Nanobody variants against translation initiation factor IF-1

Target, translation initiation factor IF-1 from Burkholderiaceae: MAKEELIELDGIVDEVLPDSRYRVTLDNGVVVGAYASGRMRKNHIRILAGDRVTLELSVYDLTKGRINFRHKDERAGGGAPRAPMRRR

Starting nanobody, numbered sequentially along the chain: QVQLQESGGGLVQPGGSLRLSCAASGFITSKDQLSWVRQAPGEGREWVSTIRISDGKTYYADSVEGRFTIARDNVKNTLYLLMDSLKSDDTAVYYCARHIELDAFDFKLYWGQGTQVTVSS

Predicted complex (target, then binder):
Amino acid sequence: MAKEELIELDGIVDEVLPDSRYRVTLDNGVVVGAYASGRMRKNHIRILAGDRVTLELSVYDLTKGRINFRHKDERAGGGAPRAPMRRR
Amino acid sequence: QVQLQESGGGLVQPGGSLRLSCAASGFITSKDQLSWVRQAPGEGREWVSTIRISDGKTYYADSVEGRFTIARDNVKNTLYLLMDSLKSDDTAVYYCARHIELDAFDFKLYWGQGTQVTVSS
Repeated sequence: MAKEELIELDGIVDEVLPDSRYRVTLDNGVVVGAYASGRMRKNHIRILAGDRVTLELSVYDLTKGRINFRHKDERAGGGAPRAPMRRR
Repeated sequence: QVQLQESGGGLVQPGGSLRLSCAASGFITSKDQLSWVRQAPGEGREWVSTIRISDGKTYYADSVEGRFTIARDNVKNTLYLLMDSLKSDDTAVYYCARHIELDAFDFKLYWGQGTQVTVSS
């Protein structure tokens, strides 16, 4: 195992999970579990499915990341189209 | 016990080609994401490529796109990285990584031992 080294990767939040946990698909296609950083929790930053976020990850453990930034970009806004459904 | 074994590294001239292999123990399922990651001397690790088994989608770092191809042989339980048009910047130890989904939040990561690729004139 090499030394502790952190990298930043961007991704999209797939799912909001209990206890300030998130499922995120990174831009490199890898899906990871993530937590909000302490600063984001302290400032009550709301993170929703579809949000673009930046994660800090260890290069030696790419299964977990810490969300340190939520991108607030009008092009990344989250209005999902209505899906036509049989029972709707 | 080692779950992943890389092979196929070696010394090659610029413009050359290599095929790396990663033999996985155990059954690869739709819960798997398989990746290649490399580390050049004195550098941090750099993600190279991923294949997501659930949908077969492939992803490449900008530095290798168009030159490298990730593929797998489900029958042989083997991951490949086909490397073409190699450059000196590609010199590194290449690791395969197996990323298994346990649930919506938790994943397990396994690493191979690494195989050395050296591109020099």

All structures and binding outcomes here were computed rather than measured.

Variant 1. D106N with F107M was expected to improve binding. In the binder's CDR3, D106 had formed a salt bridge with target K64, and the neutral N106 made a hydrogen bond there instead. M107 lay against target V31, V32 and T63, as F107 had. Elsewhere, binder E101 gained contact with target V31, while binder T50 lost contact with target V30 and binder A104 lost its backbone hydrogen bond to target R23. Flexible methionine may have fitted the valine-rich strand better, but neither mutation was tested alone. Both were carried forward as the parent sequence.

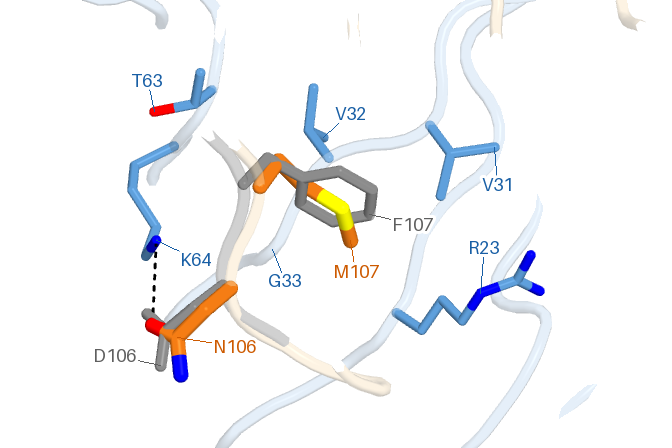
F107M and D106N near target V31, V32, T63 and K64, with old side chains gray, new ones orange and target residues blue. Each close-up shows one of several predicted models, with close polar atoms joined by dashes; the discussion ignores those that don't recur across predictions.

Variant 2. For the T50N, E101R and L109I variant, the predicted strength of binding shrank sharply, and no reliable bound arrangement emerged. Binder T50 (CDR2) and L109 (CDR3) had only grazed the target, but E101 (CDR3) had formed a salt bridge with target R23. Reversing that charge plausibly turned attraction into repulsion, although the other mutations may have contributed.

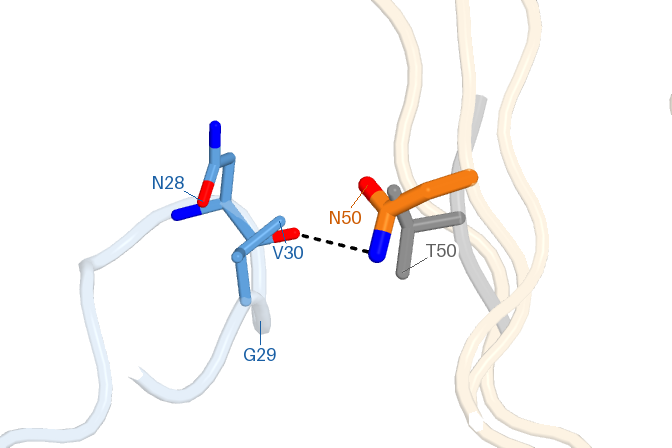
T50N beside target N28, G29 and V30.

Variant 3. Against the target, the T58R, H99F and A104K variant was predicted to perform better than the parent sequence. In CDR3, H99 had rested on target V30, whereas F99 also reached target L62 and T63, a largely nonpolar patch suited to a phenyl ring. K104 kept the alanine's contact with target L17, added a salt bridge to target E15 and restored the backbone hydrogen bond to target R23. Binder E101 lost contact with target V31. Position 58 in CDR2 made no lasting contact either way, so the CDR3 pair seemed the likelier source of the gain. All three mutations entered the parent sequence.

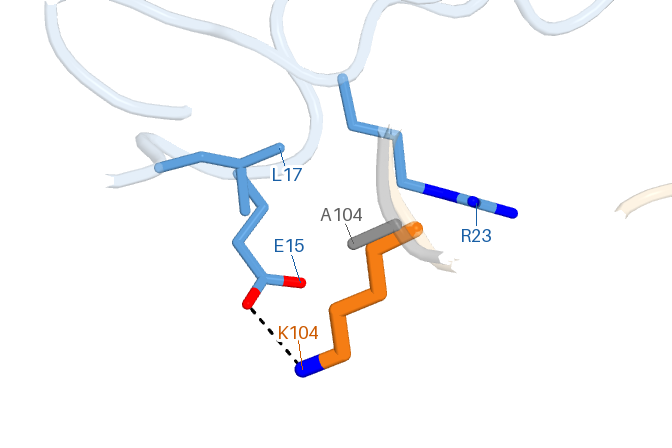
A104K with target E15, L17 and R23.

Variant 4. The modelled complex with the binder bearing F99L, K104I and N106D was likely much looser than with the parent sequence. The smaller L99 only skimmed the patch that F99 had covered. I104 lay against target R23, V32 and G33, giving up target E15 and L17. D106 lost hold of target K64 despite their opposite charges, and binder M107 slipped off target V31, suggesting that CDR3 as a whole had shifted.

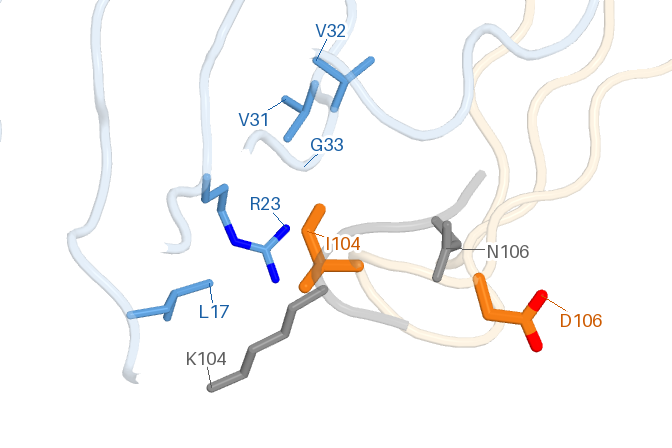
K104I and N106D near target L17, R23, V32 and G33, with the old binder laid onto the new pose.

Variant 5. F99Q and F105L in the binder: predicted to be a far poorer binder than the parent sequence. Q99 hydrogen-bonded to the backbone of target V31 but no longer covered target V30 or L62. In CDR3, F105 had spanned target L17, R21, G33, A34 and K64; L105 kept the first two and touched target Y22 in place of the rest. The hydrogen bond from binder N106 to target K64 also disappeared. Losing the broad surfaces of both rings probably left the loop poorly seated.

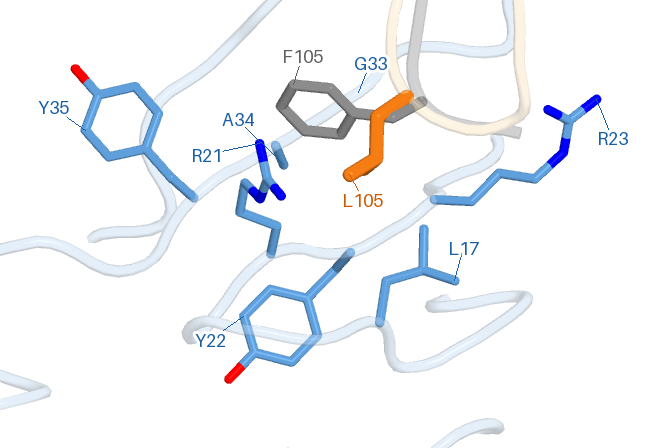
F105L among target L17, R21, Y22, G33 and A34.

Variant 6. The T50D, E101G and D103R variant behaved in the predictions as a severely compromised binder, with no dependable placement on the target. Binder T50 had hydrogen-bonded to the backbone of target N28. Glycine at 101 removed the acidic partner of target R23, and arginine at 103 in CDR3 added positive charge nearby, which may have compounded the loss.

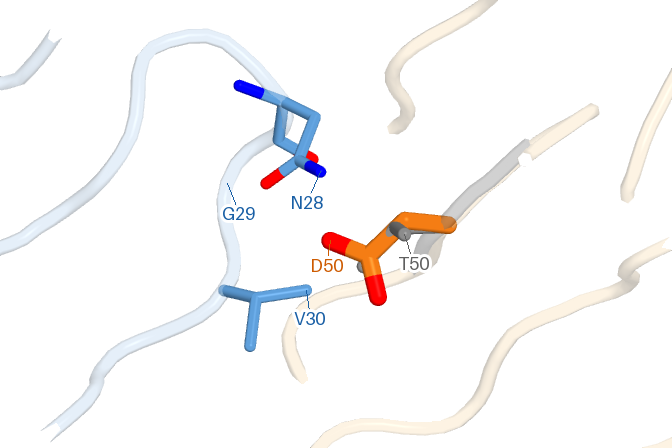
T50D near target N28, G29 and V30, with the variant laid onto the earlier design's pose.

Variant 7. T50V with R52K was expected to weaken binding. Valine resembles threonine in shape but lacks its hydroxyl, and V50 traded the hydrogen bond to target N28 for nonpolar contact with target V30. K52 in CDR2 remained as peripheral as R52. Binder framework residue W47 gained contact with target V30 and L62, so the added packing apparently did not repay the cost of the two substitutions.

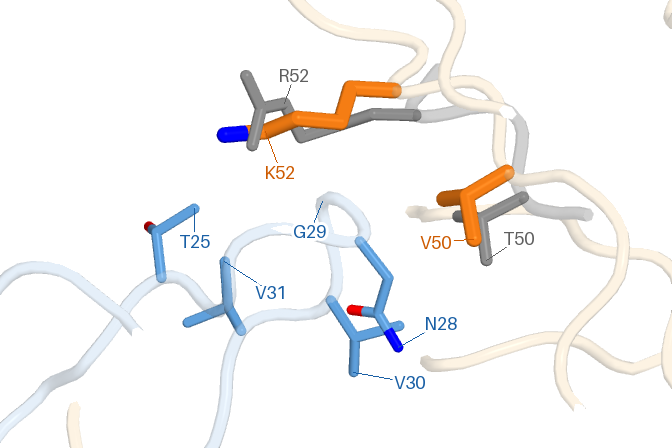
T50V and R52K with target T25, N28, G29, V30 and V31.

Variant 8. For the D103N and K104P variant, computed binding strength fell steeply, and the position on the target became uncertain. Binder D103 had only brushed target R23, while K104 had bonded to both target E15 and R23. Proline has no charge and restricts the backbone, which could have disturbed this part of CDR3, though its effect was not separated from that of D103N.

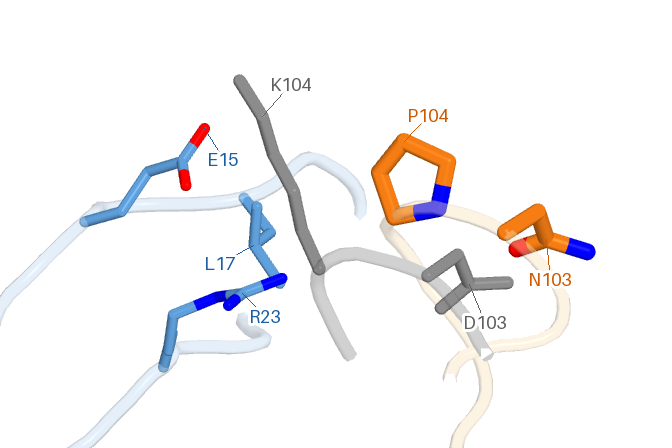
K104P and D103N near target E15, L17 and R23.

Variant 9. Against the target, the Y59R, F105I and N106T variant was predicted to perform far worse than the parent sequence, and it yielded no trustworthy complex. Y59 in CDR2 had lain against target N28 and G29, while binder F105 and N106 had both engaged target K64. The branched isoleucine and threonine may have lacked the reach of the residues they replaced, and CDR2 lost an aromatic contact surface at the same time.

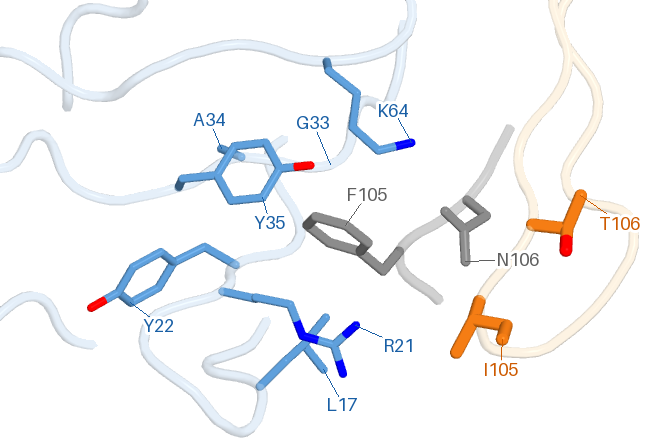
F105I and N106T near target L17, R21, G33 and K64, with the variant laid onto the earlier design's pose.

Variant 10. With the binder bearing F99Q, K104A and N106D, the modelled complex was likely looser than with the parent sequence. Q99 hydrogen-bonded to the backbones of target V31 and L62, and D106 regained its salt bridge with target K64. However, position 99 no longer covered target V30, A104 could not pair with target E15, and binder T50 lost its bond to target N28. New polar bonds must offset the cost of shedding water, which may explain why they did not compensate.

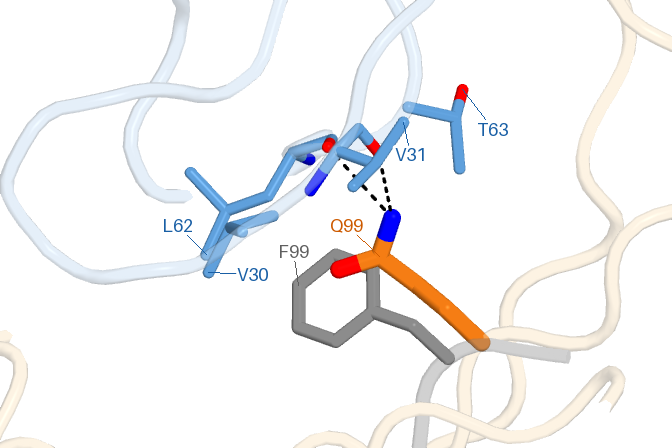
F99Q with target V30, V31, L62 and T63.

Variant 11. K104V, F105N and N106A in the binder: by prediction, a much poorer binder than the parent sequence, without a well-defined binding mode. The mutations removed the charge facing target E15, the ring lying on target L17 and G33, and the amide at target K64. This stretch of CDR3 was probably left with too little to anchor it.

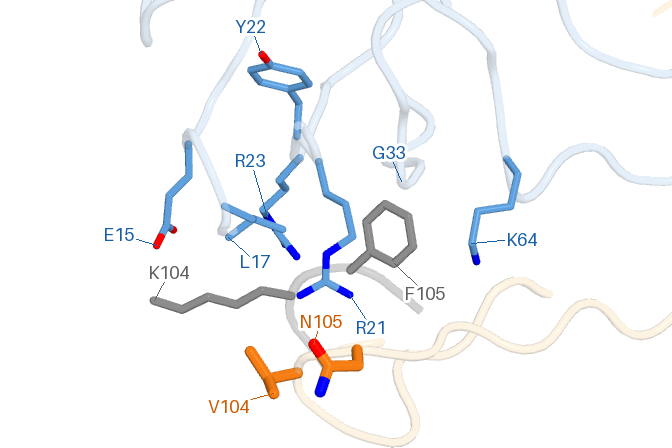
F105N and K104V near target E15, L17, R21 and K64, with the variant laid onto the earlier design's pose.

Variant 12. The S35L, E101D and F105Y variant behaved computationally as a badly compromised binder and could not be placed reliably. S35 in CDR1 had sat just at the edge of target V30, where leucine might have caused crowding. D101 kept the charge suited to target R23 but shortened its reach, and Y105 added a hydroxyl to a well-packed ring. Any of these could have been responsible.

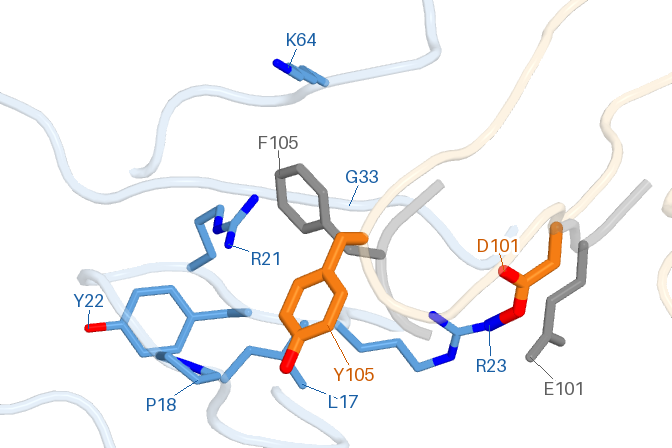
F105Y and E101D with target L17, R21, R23 and K64.

Variant 13. R52N, K104G and M107F together were expected to weaken binding. N52 made only marginal contact, and F107 met target V31, V32 and T63 just as methionine had. G104 retained the backbone hydrogen bond to target R23 but had no side chain for target E15 or L17, the clearest structural loss.

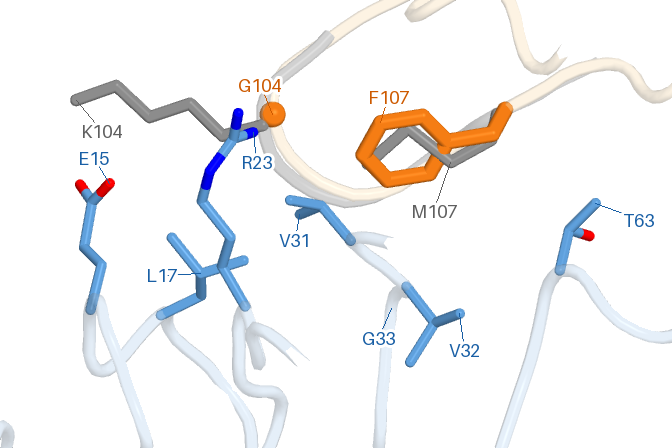
M107F and K104G near target E15, L17, V31, V32 and T63.

Variant 14. For the F99Q, K104G and M107F variant, the predicted strength of binding declined. Binder positions 104 and 107 behaved as in variant 13. Q99 touched target L62 and hydrogen-bonded to its backbone, but left target V30 and T63. Again, backbone bonds seemed an insufficient substitute for side-chain packing and charge pairing.

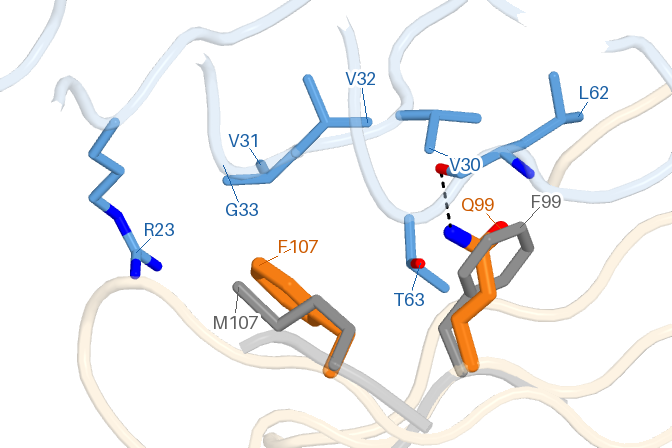
M107F and F99Q with target V30, V31, V32, L62 and T63.

Variant 15. Against the target, the R52A, F99L and F105M variant performed far worse in the predictions than the parent sequence, and no credible docked structure was found. Binder R52 had been peripheral, whereas both phenylalanines had packed broadly. Leucine and methionine are also hydrophobic, so the result hinted that ring size and flatness mattered at one or both positions.

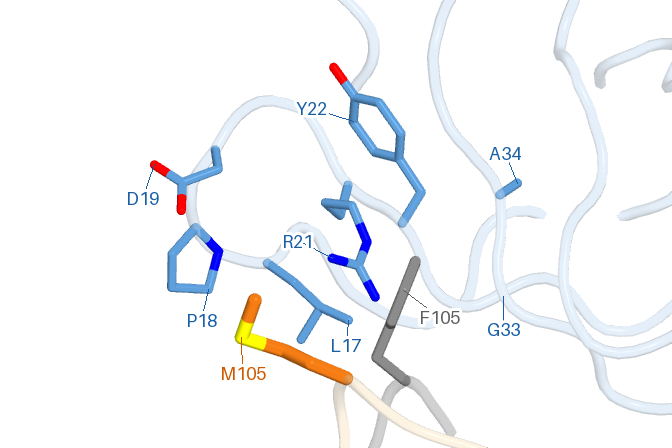
F105M among target L17, R21, Y22, G33 and A34.

Variant 16. The computed complex with the binder bearing F99Q and K104P was likely looser than with the parent sequence. Q99 replaced the ring's packing with hydrogen bonds to the backbones of target V31 and L62. P104 lay against target E15, L17 and R23, without the lysine's salt bridge or backbone hydrogen bond. Proline could therefore be accommodated in this combination, though apparently only as a space filler.

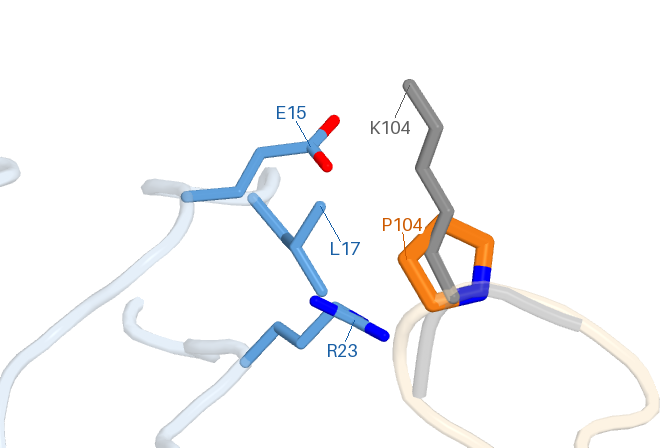
K104P beside target E15, L17 and R23.

Variant 17. T29S, R52N and R58W in the binder: predicted to be a better binder than the parent sequence. R52 had only grazed target T25 and G29, whereas the shorter N52 hydrogen-bonded to the G29 backbone. Binder T50 also settled against target G29, and the backbone of binder F105 bonded to target K64. Binder positions 29 (CDR1) and 58 made no persistent contact before or after, so contacts did not explain any part they played. A closer CDR2 fit seemed plausible, although N52 had not made this bond in variant 13. All three mutations were carried into the parent sequence.

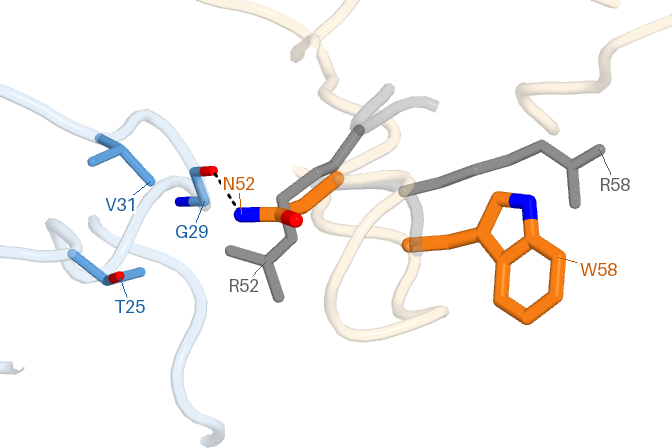
R52N and R58W shown with target T25, G29 and V31.

Variant 18. The Q33D and F105Y variant behaved in modelling as a heavily compromised binder, with no convincing bound orientation. Q33 in CDR1 had packed against target V30 and V31 and hydrogen-bonded to the V31 backbone. Aspartate is shorter and lacks the amide's donor group. Tyrosine at 105 again accompanied a large loss, but its share remained unresolved.

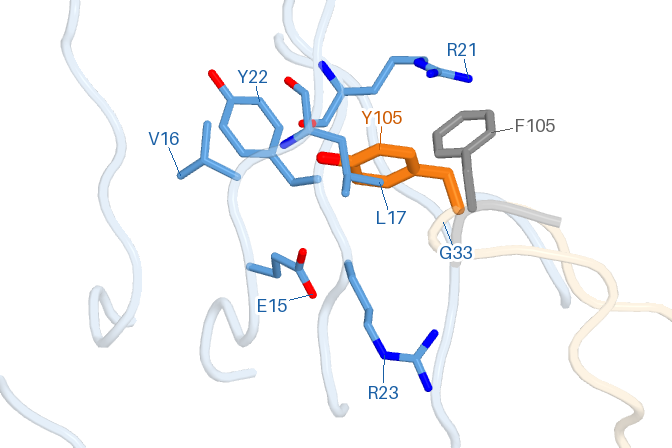
F105Y near target L17, R21, Y22 and G33, with the variant laid onto the earlier design's pose.

Variant 19. K104P with L109S was expected to weaken binding greatly, and the complex could not be modelled with confidence. Proline removed the charged partner of target E15, while the small, polar serine replaced a leucine that had rested on target L62. Since proline had allowed a bound structure in variant 16, weakening CDR3 at both sites may have caused the larger loss.

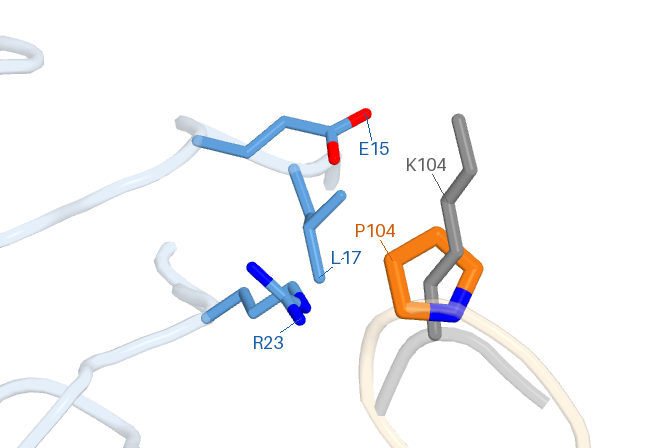
K104P with target E15, L17 and R23.

The best design was variant 17, which carried T29S, R52N, T58W, H99F, A104K, D106N and F107M relative to the start. It was predicted to bind far better than the starting nanobody, with a confidently modelled interface.

Final sequence: QVQLQESGGGLVQPGGSLRLSCAASGFISSKDQLSWVRQAPGEGREWVSTINISDGKWYYADSVEGRFTIARDNVKNTLYLLMDSLKSDDTAVYYCARFIELDKFNMKLYWGQGTQVTVSS

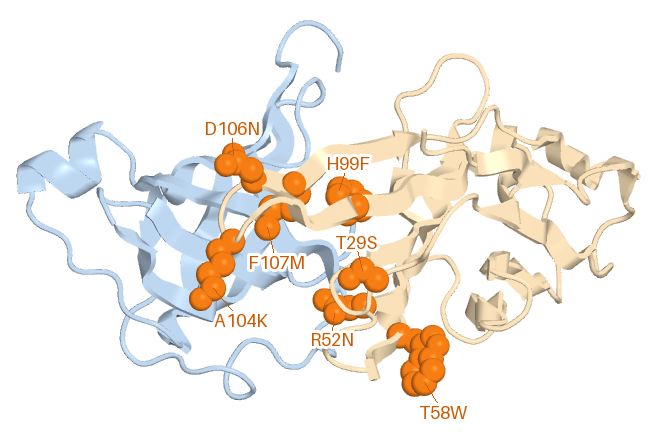
The whole final complex, with the target pale blue, the binder pale orange and side chains that differ from the start as orange spheres.

The predictions favored an interface carried mainly by CDR3, combining nonpolar packing with matched charges. The preferred binder had phenylalanine at 105 against target L17, R21, G33, A34 and K64, and another at 99 over target V30 and T63. Hydrophobic M107 covered target V31 and V32, while binder L109 and W111 met target L62. Glutamate at 101 paired with target R23, lysine at 104 with target E15, and asparagine at 106 hydrogen-bonded to target K64. Outside CDR3, the neutral polar binder residues Q33, T50 and N52 bonded to the target backbone at V31, N28 and G29, respectively, with aromatic binder residues W47 and Y59 packed alongside.

The predictions disfavored every variant that replaced binder F99, E101, K104 or F105, including those with conservative substitutions. Because mutations always came in groups, these preferences were inferred from recurring patterns. On that evidence, the changes to avoid were trading the phenyl rings for aliphatic or polar side chains, removing the partners of target E15 and R23, and giving up broad packing for extra hydrogen bonds.